Substitutions in an antibody against ribosomal protein uL18

The target is large ribosomal subunit protein uL18: MKSNDIKKKRRLRRKLSVRKEISGTPDKPRMTVTKSLKHIYAQIIDDEQGKTLAFASTLNKDVAEKVTPKTKKIEKSKLVGAAIAKAAIEKNIKKVAFDRNGYLYHGRIKALADAARENGLEF

The starting binder is an antibody Fv: VH: EVQLVESGGGLVQPGGSLRLSCAASGFIFRVAFMNWVRQAPGKGLEWVGQIKMEFFEYTTHYAESVKGRFTISRDDSKNSLYLQMNSLKTEDTAVYYCARTEPHIPKLFYWGQGTTVTVSS VL: DIVMTQTPLSLSVTPGQPASISCKSSQSLVDDKGKRYLNWVLQKPGQSPQRLIYEVSKRYSGVPDRFSGSGSGTDFTLKISRVEAEDVGVYYCMQSLKLYTFGQGTKLEIK

Here is the predicted structure of the unmutated complex.
Amino acid sequence: MKSNDIKKKRRLRRKLSVRKEISGTPDKPRMTVTKSLKHIYAQIIDDEQGKTLAFASTLNKDVAEKVTPKTKKIEKSKLVGAAIAKAAIEKNIKKVAFDRNGYLYHGRIKALADAARENGLEF
Amino acid sequence: EVQLVESGGGLVQPGGSLRLSCAASGFIFRVAFMNWVRQAPGKGLEWVGQIKMEFFEYTTHYAESVKGRFTISRDDSKNSLYLQMNSLKTEDTAVYYCARTEPHIPKLFYWGQGTTVTVSS
Amino acid sequence: DIVMTQTPLSLSVTPGQPASISCKSSQSLVDDKGKRYLNWVLQKPGQSPQRLIYEVSKRYSGVPDRFSGSGSGTDFTLKISRVEAEDVGVYYCMQSLKLYTFGQGTKLEIK
């Protein structure tokens, strides 16, 4: 591998890593997402206390019960978005700061976010 | 408030076994990574092992000094963490703490009160 | 394995005076996203360990502002601007990049 190719790759990685941090406040906690090939979850975090206030995933019983063999990954992400919004509202959390966790805002991440907004979260 | 309460420590002979428990409250246990950390008398802190959450298939990791002898497990329905210790050695004598961490957010290490394990003949 | 080395191992300080503890890691604790995996923990006499500092310089809730952390890839410092009697105990640095490793600890005493 040529030295110039290594330098270009490192430079691009550093550029991506300098994106601004998303941080929550007590009145507007941070919602972050994590995905794998088969699953996705969202959690709402109080960064000041380091506590998870609400959580939803494709592994949760209430989401898994709505999934069939025909259910696409995008639709599973929408179910998780609806579930995290419901869990948040049950805890009197209506406003969040959305943290993409380094993922691009499209596909499964966008589907989750859109569903969360449709179900009452503001961000 | 976050609370972690360890129990199950005691006196045991070399080669024996003990099972430690850690009861958790004040946070959503099932989304936390849980750890065991120990401290031998008069010595510093030593990380023993970690168990991840269900999303990561409860994957475990252990310090080399305990690998093959200690097993970490959890029961998310009971908000409980366990440490099964087999083939105990005198150098396993320590206060054992459970501790909470998570990836991808500010690191938070909430510590329990500890439970004492004494391994002596 | 990442080795964590603290200096000094013992420190005796007059109340009101500053204290400084050094921690060095055998490998960089900064990942390719710039996140820094160095933490400080305090164990007061007769108590379990408690959190102080994460990500090099960030104080946990309830930690007095006289505690400050600084450093970069492998060299880190914890400073106490004015030591108080309640600050006595053993201070540990801890890396959290690759599993977890503690330094040997620094015992802070009041003279």

The site lies mostly on the target's strands, around Tyr41, Ile45, Thr52 and Phe55, and extends into neighbouring loops. Antibody residues carry H: or L: for the heavy or light chain, each numbered sequentially, while target residues have no prefix. All structures and outcomes here are a model's predictions, plausible but untested by experiment. Each candidate is built on and compared with the incumbent, the best design so far.

What does H:V31L + H:F56M + L:K33S do? It is predicted to be severely damaging. H:Val31 originally rests against Thr52 and Phe55, H:Phe56 grazes Thr34 and Tyr41, and L:Lys33 has no stable partner. The candidate cannot be placed reliably on the target, so the cause remains unclear.

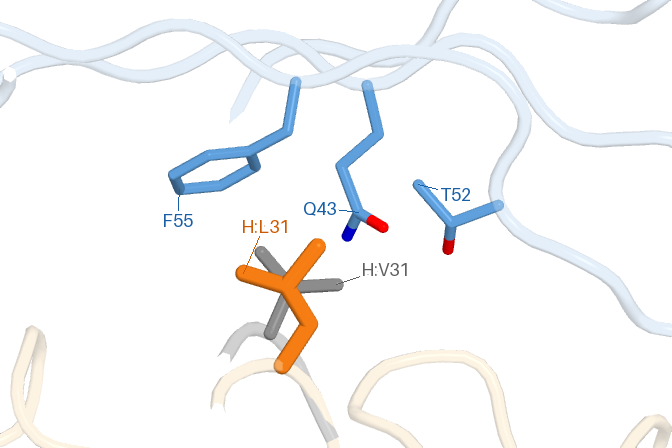
H:V31L beside Gln43, Thr52 and Phe55, with the old side chain gray, the new one orange and the target blue. In every panel, a dashed line is a polar contact in that particular model; the text counts only contacts that most of the models share.

What about H:K107R? This is predicted to improve binding. The lysine in CDR-H3 makes no lasting contact, whereas arginine hydrogen-bonds to the Asp47 backbone, probably helped by its longer reach and extra donors. Nearby, H:Phe109 settles against Gln49 and Gly50, although H:Leu108 leaves Gly50 and H:Ile28 leaves Thr52. The candidate becomes the incumbent.

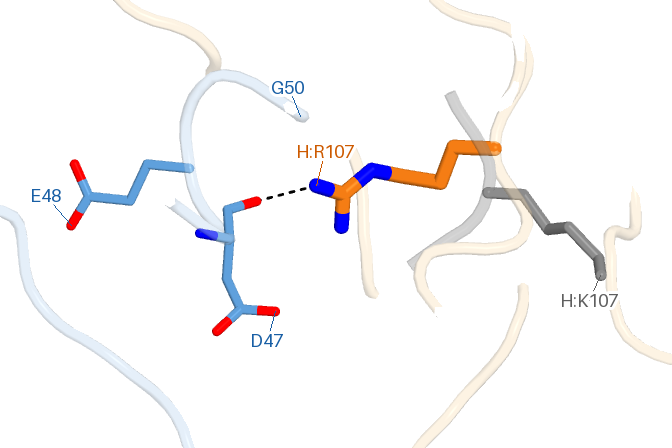
H:K107R with Asp47, Glu48 and Gly50.

How does H:R30Y fare? It is predicted to be advantageous and is carried forward. This CDR-H1 position trades a hydrogen bond to Asn60 for packing against Phe55, and H:Ile28 regains Thr52. Covering an aromatic ring may be worth more than a polar bond that competes with water.

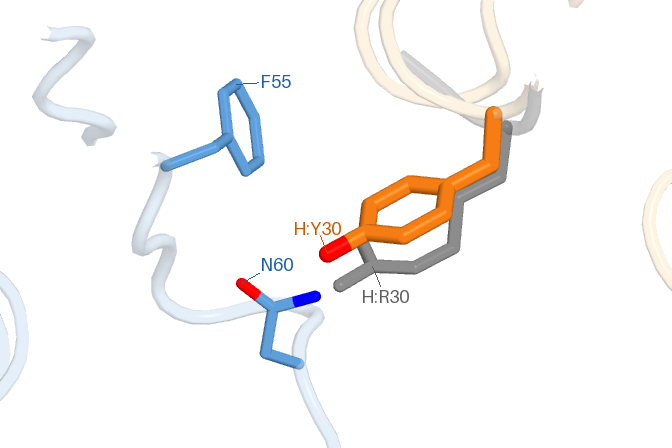
H:R30Y with Phe55 and Asn60.

What follows from H:F55L + H:I105P + L:D32Y? Predicted binding is greatly impaired, and no dependable complex emerges. In the incumbent, H:Phe55 nestles among Thr34, Lys35, Ser36, His39, Ile40, Tyr41 and Leu59, H:Ile105 meets Ile45 and Gly50, and L:Asp32 has no regular contact. Leucine may underfill the phenylalanine's niche, or proline may distort CDR-H3, but their effects cannot be separated.

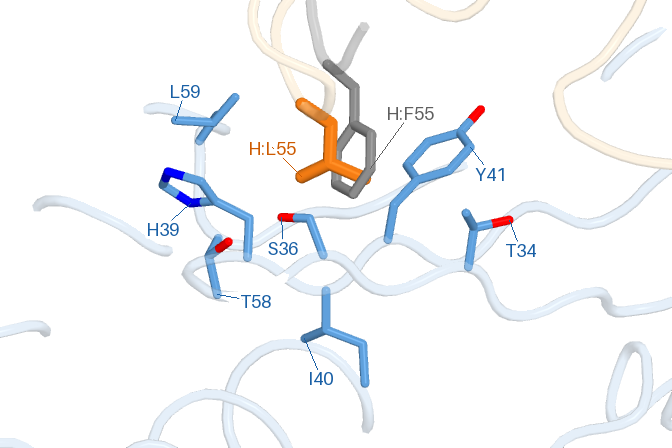
H:F55L with Thr34, His39, Tyr41 and Leu59.

Does H:I28S change anything? It is predicted to impair binding sharply. Isoleucine leans on Thr52, while the small, polar serine finds no consistent partner. H:Val31 also loses Thr52, and the hydrogen bonds from H:Arg100 and H:Tyr110 to the Gly50 and Gln49 backbones disappear. The isoleucine may therefore help seat a wider stretch of the interface.

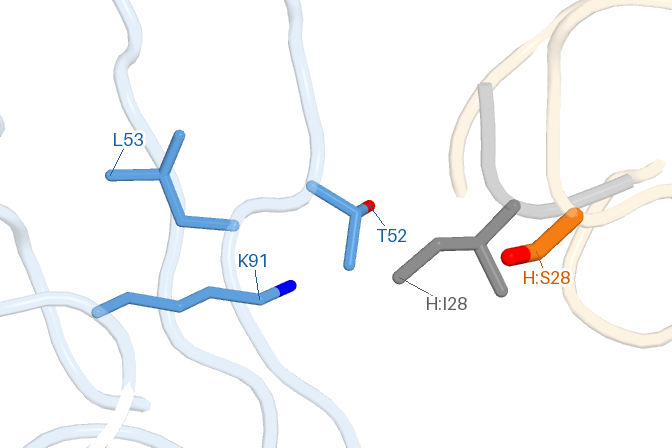
H:I28S with Thr52, Leu53 and Lys91.

And H:Y30S? The substitution is predicted to be highly damaging. Serine gives up the tyrosine's contact with Phe55, and the H:His104 backbone loses its hydrogen bond to the target's Arg30. Both side chains have a hydroxyl, so tyrosine's value probably lies in its ring and reach.

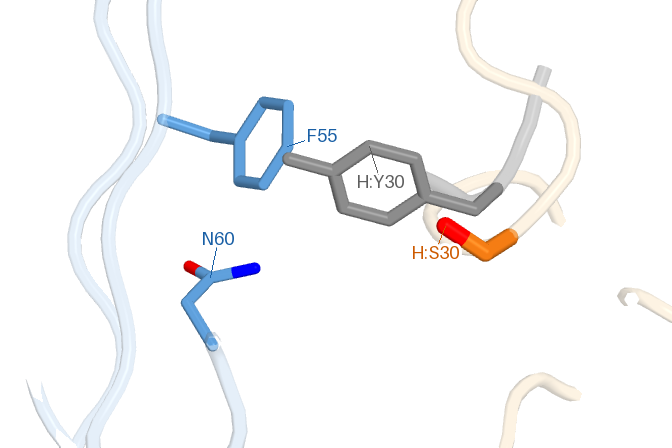
H:Y30S with Phe55 and Asn60.

What happens with H:F56T + H:E102Y + H:F109D? Heavy damage to binding is predicted. Beforehand, H:Phe56 touches Tyr41, H:Glu102 lies against Lys51 and hydrogen-bonds to Thr52, and H:Phe109 covers Gln49 and Gly50. The candidate has no trustworthy placement. Removing two rings and a carboxylate's hydrogen bond could be responsible, but no single substitution can be blamed.

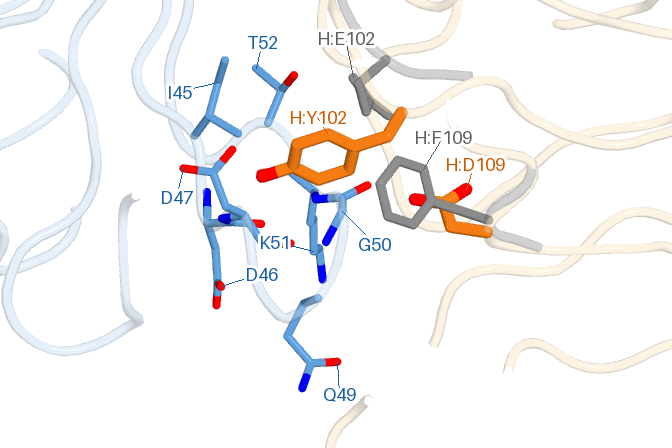
H:E102Y + H:F109D overlaid on the incumbent's pose, near Gln49, Gly50, Lys51 and Thr52.

How does H:V31P + H:F56H + L:K35L compare? It is predicted to impair binding. Proline keeps the valine's contact with Phe55 but loses Thr52, histidine only brushes Tyr41, and the H:His104 bond to Arg30 goes. L:Leu35 reaches Leu16 and Lys20, where lysine merely skimmed Glu21, yet that extra packing apparently cannot offset the losses.

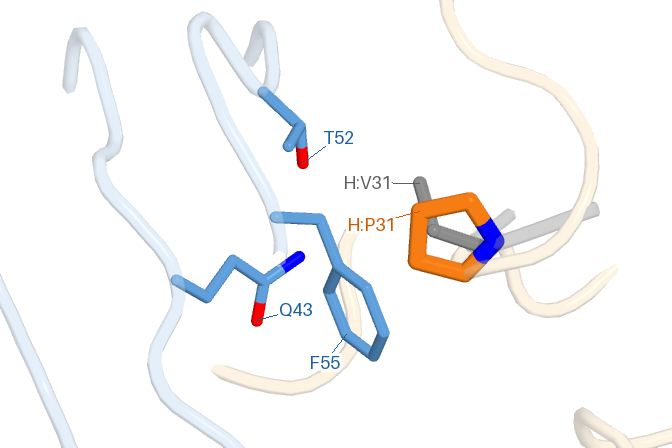
H:V31P with Gln43, Thr52 and Phe55.

Where does H:Y30Q + H:V31M + H:Y110H land? It is predicted to be very damaging. Glutamine still touches Phe55, as does methionine, which exchanges Thr52 for Tyr41 and Gln43. Histidine lacks the tyrosine's bond to the Gln49 backbone, H:Met53 leaves Phe55, and H:His104 loses its bond to Arg30. The longer side chain at H:31 may displace neighbours, though its effect is not isolated.

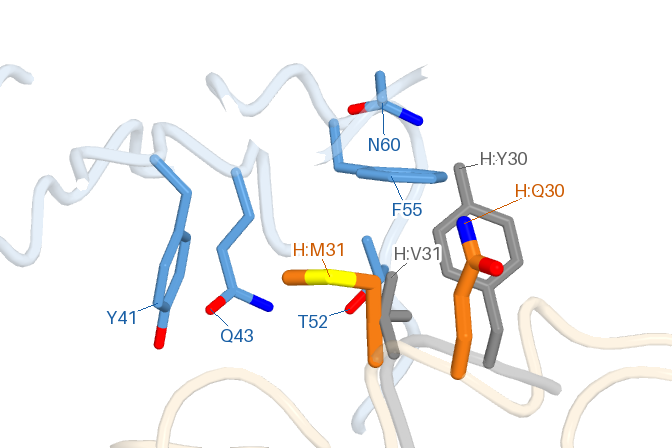
H:Y30Q + H:V31M with Tyr41, Gln43, Thr52 and Phe55.

What is the effect of H:F56V? Binding is predicted to be impaired. Valine fails to hold the phenylalanine's contact with Tyr41, and its CDR-H2 neighbour H:Phe55 slips from Lys35 and Ser36. The ring at H:56 seems both to touch the target and to position the ring next door.

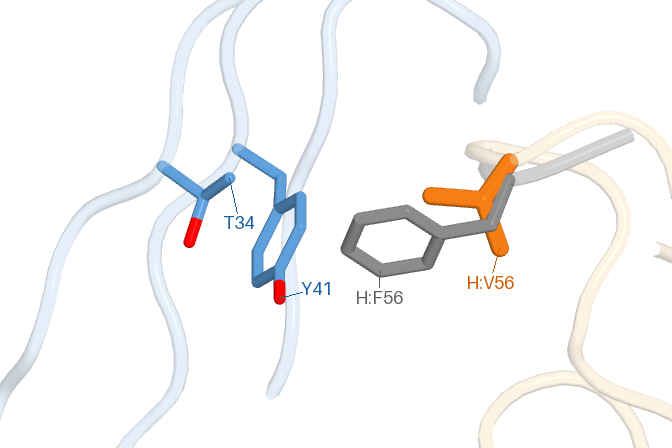
H:F56V with Thr34 and Tyr41.

How about H:H104S? It is predicted to be tolerated, with essentially no change, so the incumbent stays. Histidine lies against Thr32 and Tyr41 and hydrogen-bonds to Thr34, Tyr41 and, through its backbone, Arg30. Serine bonds only to Arg30, and H:Ile105 loses Ile45. A new salt bridge between L:Lys35 and Glu21 may compensate, but L:Glu55 also nears that like charge, so the contacts do not fully explain the result.

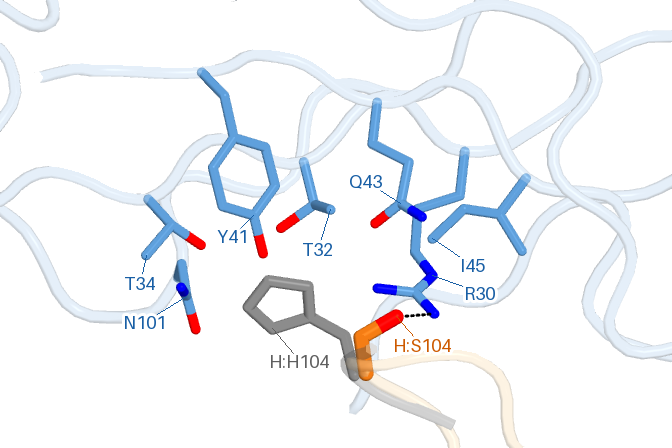
H:H104S with Arg30, Thr32, Thr34 and Tyr41.

What does H:F56I bring? A large impairment of binding is predicted. The Tyr41 contact vanishes, and H:Phe55 loses Thr34 as well as Lys35 and Ser36. Isoleucine and valine are both hydrophobic but branch close to the backbone, which suggests that this spot needs the flat shape and reach of phenylalanine.

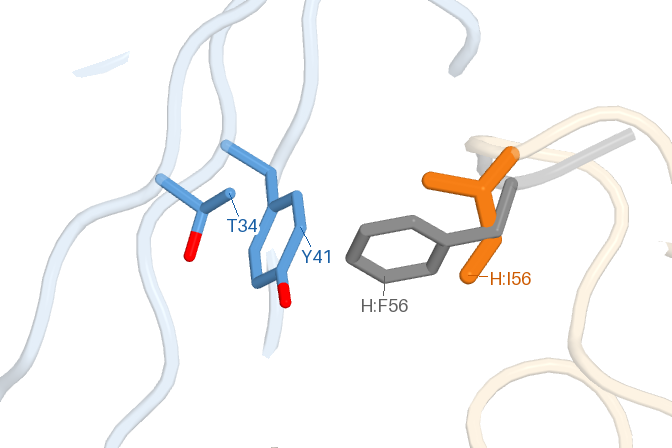
H:F56I with Thr34 and Tyr41.

What comes of H:H104N + H:I105V + H:F109T? The combination is predicted to be advantageous and becomes the incumbent. Asparagine gives up Tyr41, keeps the contacts with Arg30, Thr32 and Thr34, and adds hydrogen bonds to Gln43 and Asn101. Valine retains Ile45 but releases Gly50, while threonine leaves Gln49 and adds a bond to the Gly50 backbone.

Elsewhere, the H:Pro103 backbone bonds to Gln43, H:Arg107 forms a salt bridge with Asp47, and L:Tyr54 meets Glu48. Smaller side chains plausibly let CDR-H3 fit these polar groups more closely, though the credit belongs to the set.

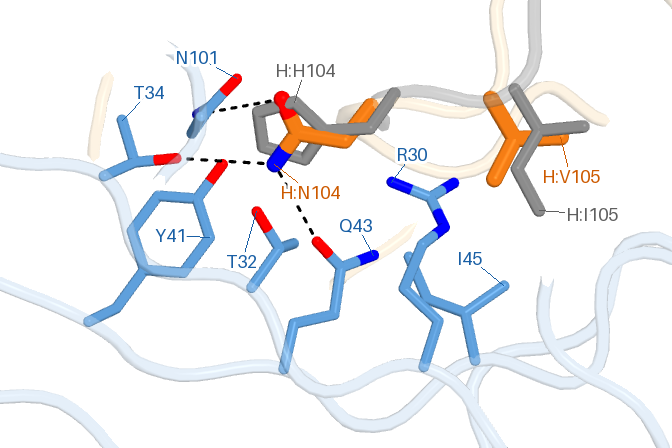
H:H104N + H:I105V with Arg30, Thr34, Gln43, Ile45 and Asn101.

How does H:V31W + H:R100D + H:E102Y perform? It is predicted to be strongly damaging. Tryptophan adds Leu53 and Ala54 to the valine's contacts, but aspartate drops the arginine's bond to the Gly50 backbone, and tyrosine touches Thr52 without either of the glutamate's hydrogen bonds. H:Tyr30, H:Met53 and H:Phe55 also lose packing, and L:Glu55 approaches the similarly charged Asp47. Added bulk seems a poor exchange for well-placed polar bonds.

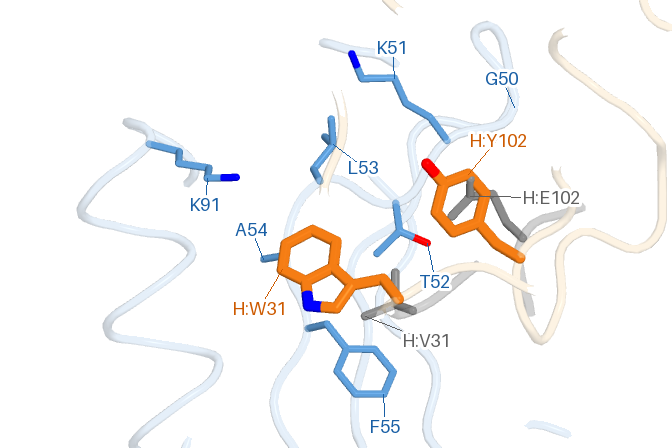
H:V31W + H:E102Y with Lys51, Thr52, Leu53, Ala54 and Phe55.

And what of H:M53F + H:P103H + L:Y37L? This candidate is predicted to impair binding severely. Phenylalanine keeps the methionine's contact with Tyr41 but loses Phe55. Histidine preserves the proline's backbone bond to Gln43 and adds packing and a hydrogen bond with Tyr41, while neither residue at L:37 engages the target consistently. H:Asn104 loses Asn101, and L:Lys33 gains a backbone bond to Arg19 but nears the positive Arg30. Repulsion or a looser CDR-H3 might outweigh the gains.

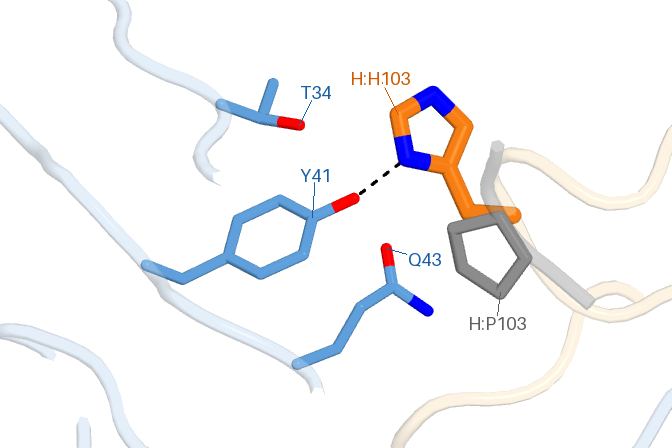
H:P103H with Thr34, Tyr41 and Gln43.

The best design overall carries H:R30Y + H:H104N + H:I105V + H:K107R + H:F109T and is predicted to bind far better than the start: VH: EVQLVESGGGLVQPGGSLRLSCAASGFIFYVAFMNWVRQAPGKGLEWVGQIKMEFFEYTTHYAESVKGRFTISRDDSKNSLYLQMNSLKTEDTAVYYCARTEPNVPRLTYWGQGTTVTVSS VL: DIVMTQTPLSLSVTPGQPASISCKSSQSLVDDKGKRYLNWVLQKPGQSPQRLIYEVSKRYSGVPDRFSGSGSGTDFTLKISRVEAEDVGVYYCMQSLKLYTFGQGTKLEIK

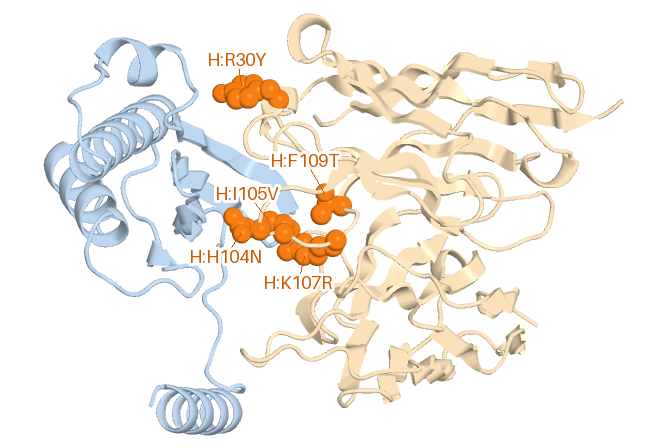
The final complex, with the target pale blue, the binder pale orange and the substituted side chains as orange spheres.

The predictions favor hydrophobic cover for the target's Tyr41 and Phe55: tyrosine at H:30 and phenylalanine at H:56, alongside H:Val31, H:Met53 and H:Phe55, whose replacements appear only in combinations. H:Ile28 is worth keeping too, although it is not among the final design's steady contacts.

In and beside CDR-H3, they favor hydrogen bonding, often to the target's backbone: H:Arg107 to Asp47, H:Tyr110 to Gln49, H:Arg100 and H:Thr109 to Gly50, and H:Glu102 to Thr52. H:104 accepts several polar residues, with asparagine in the best combination, next to a compact H:Val105 against Ile45. The predictions argue against serine at H:28 or H:30, valine or isoleucine at H:56, and combinations that add bulk at the expense of these hydrogen bonds.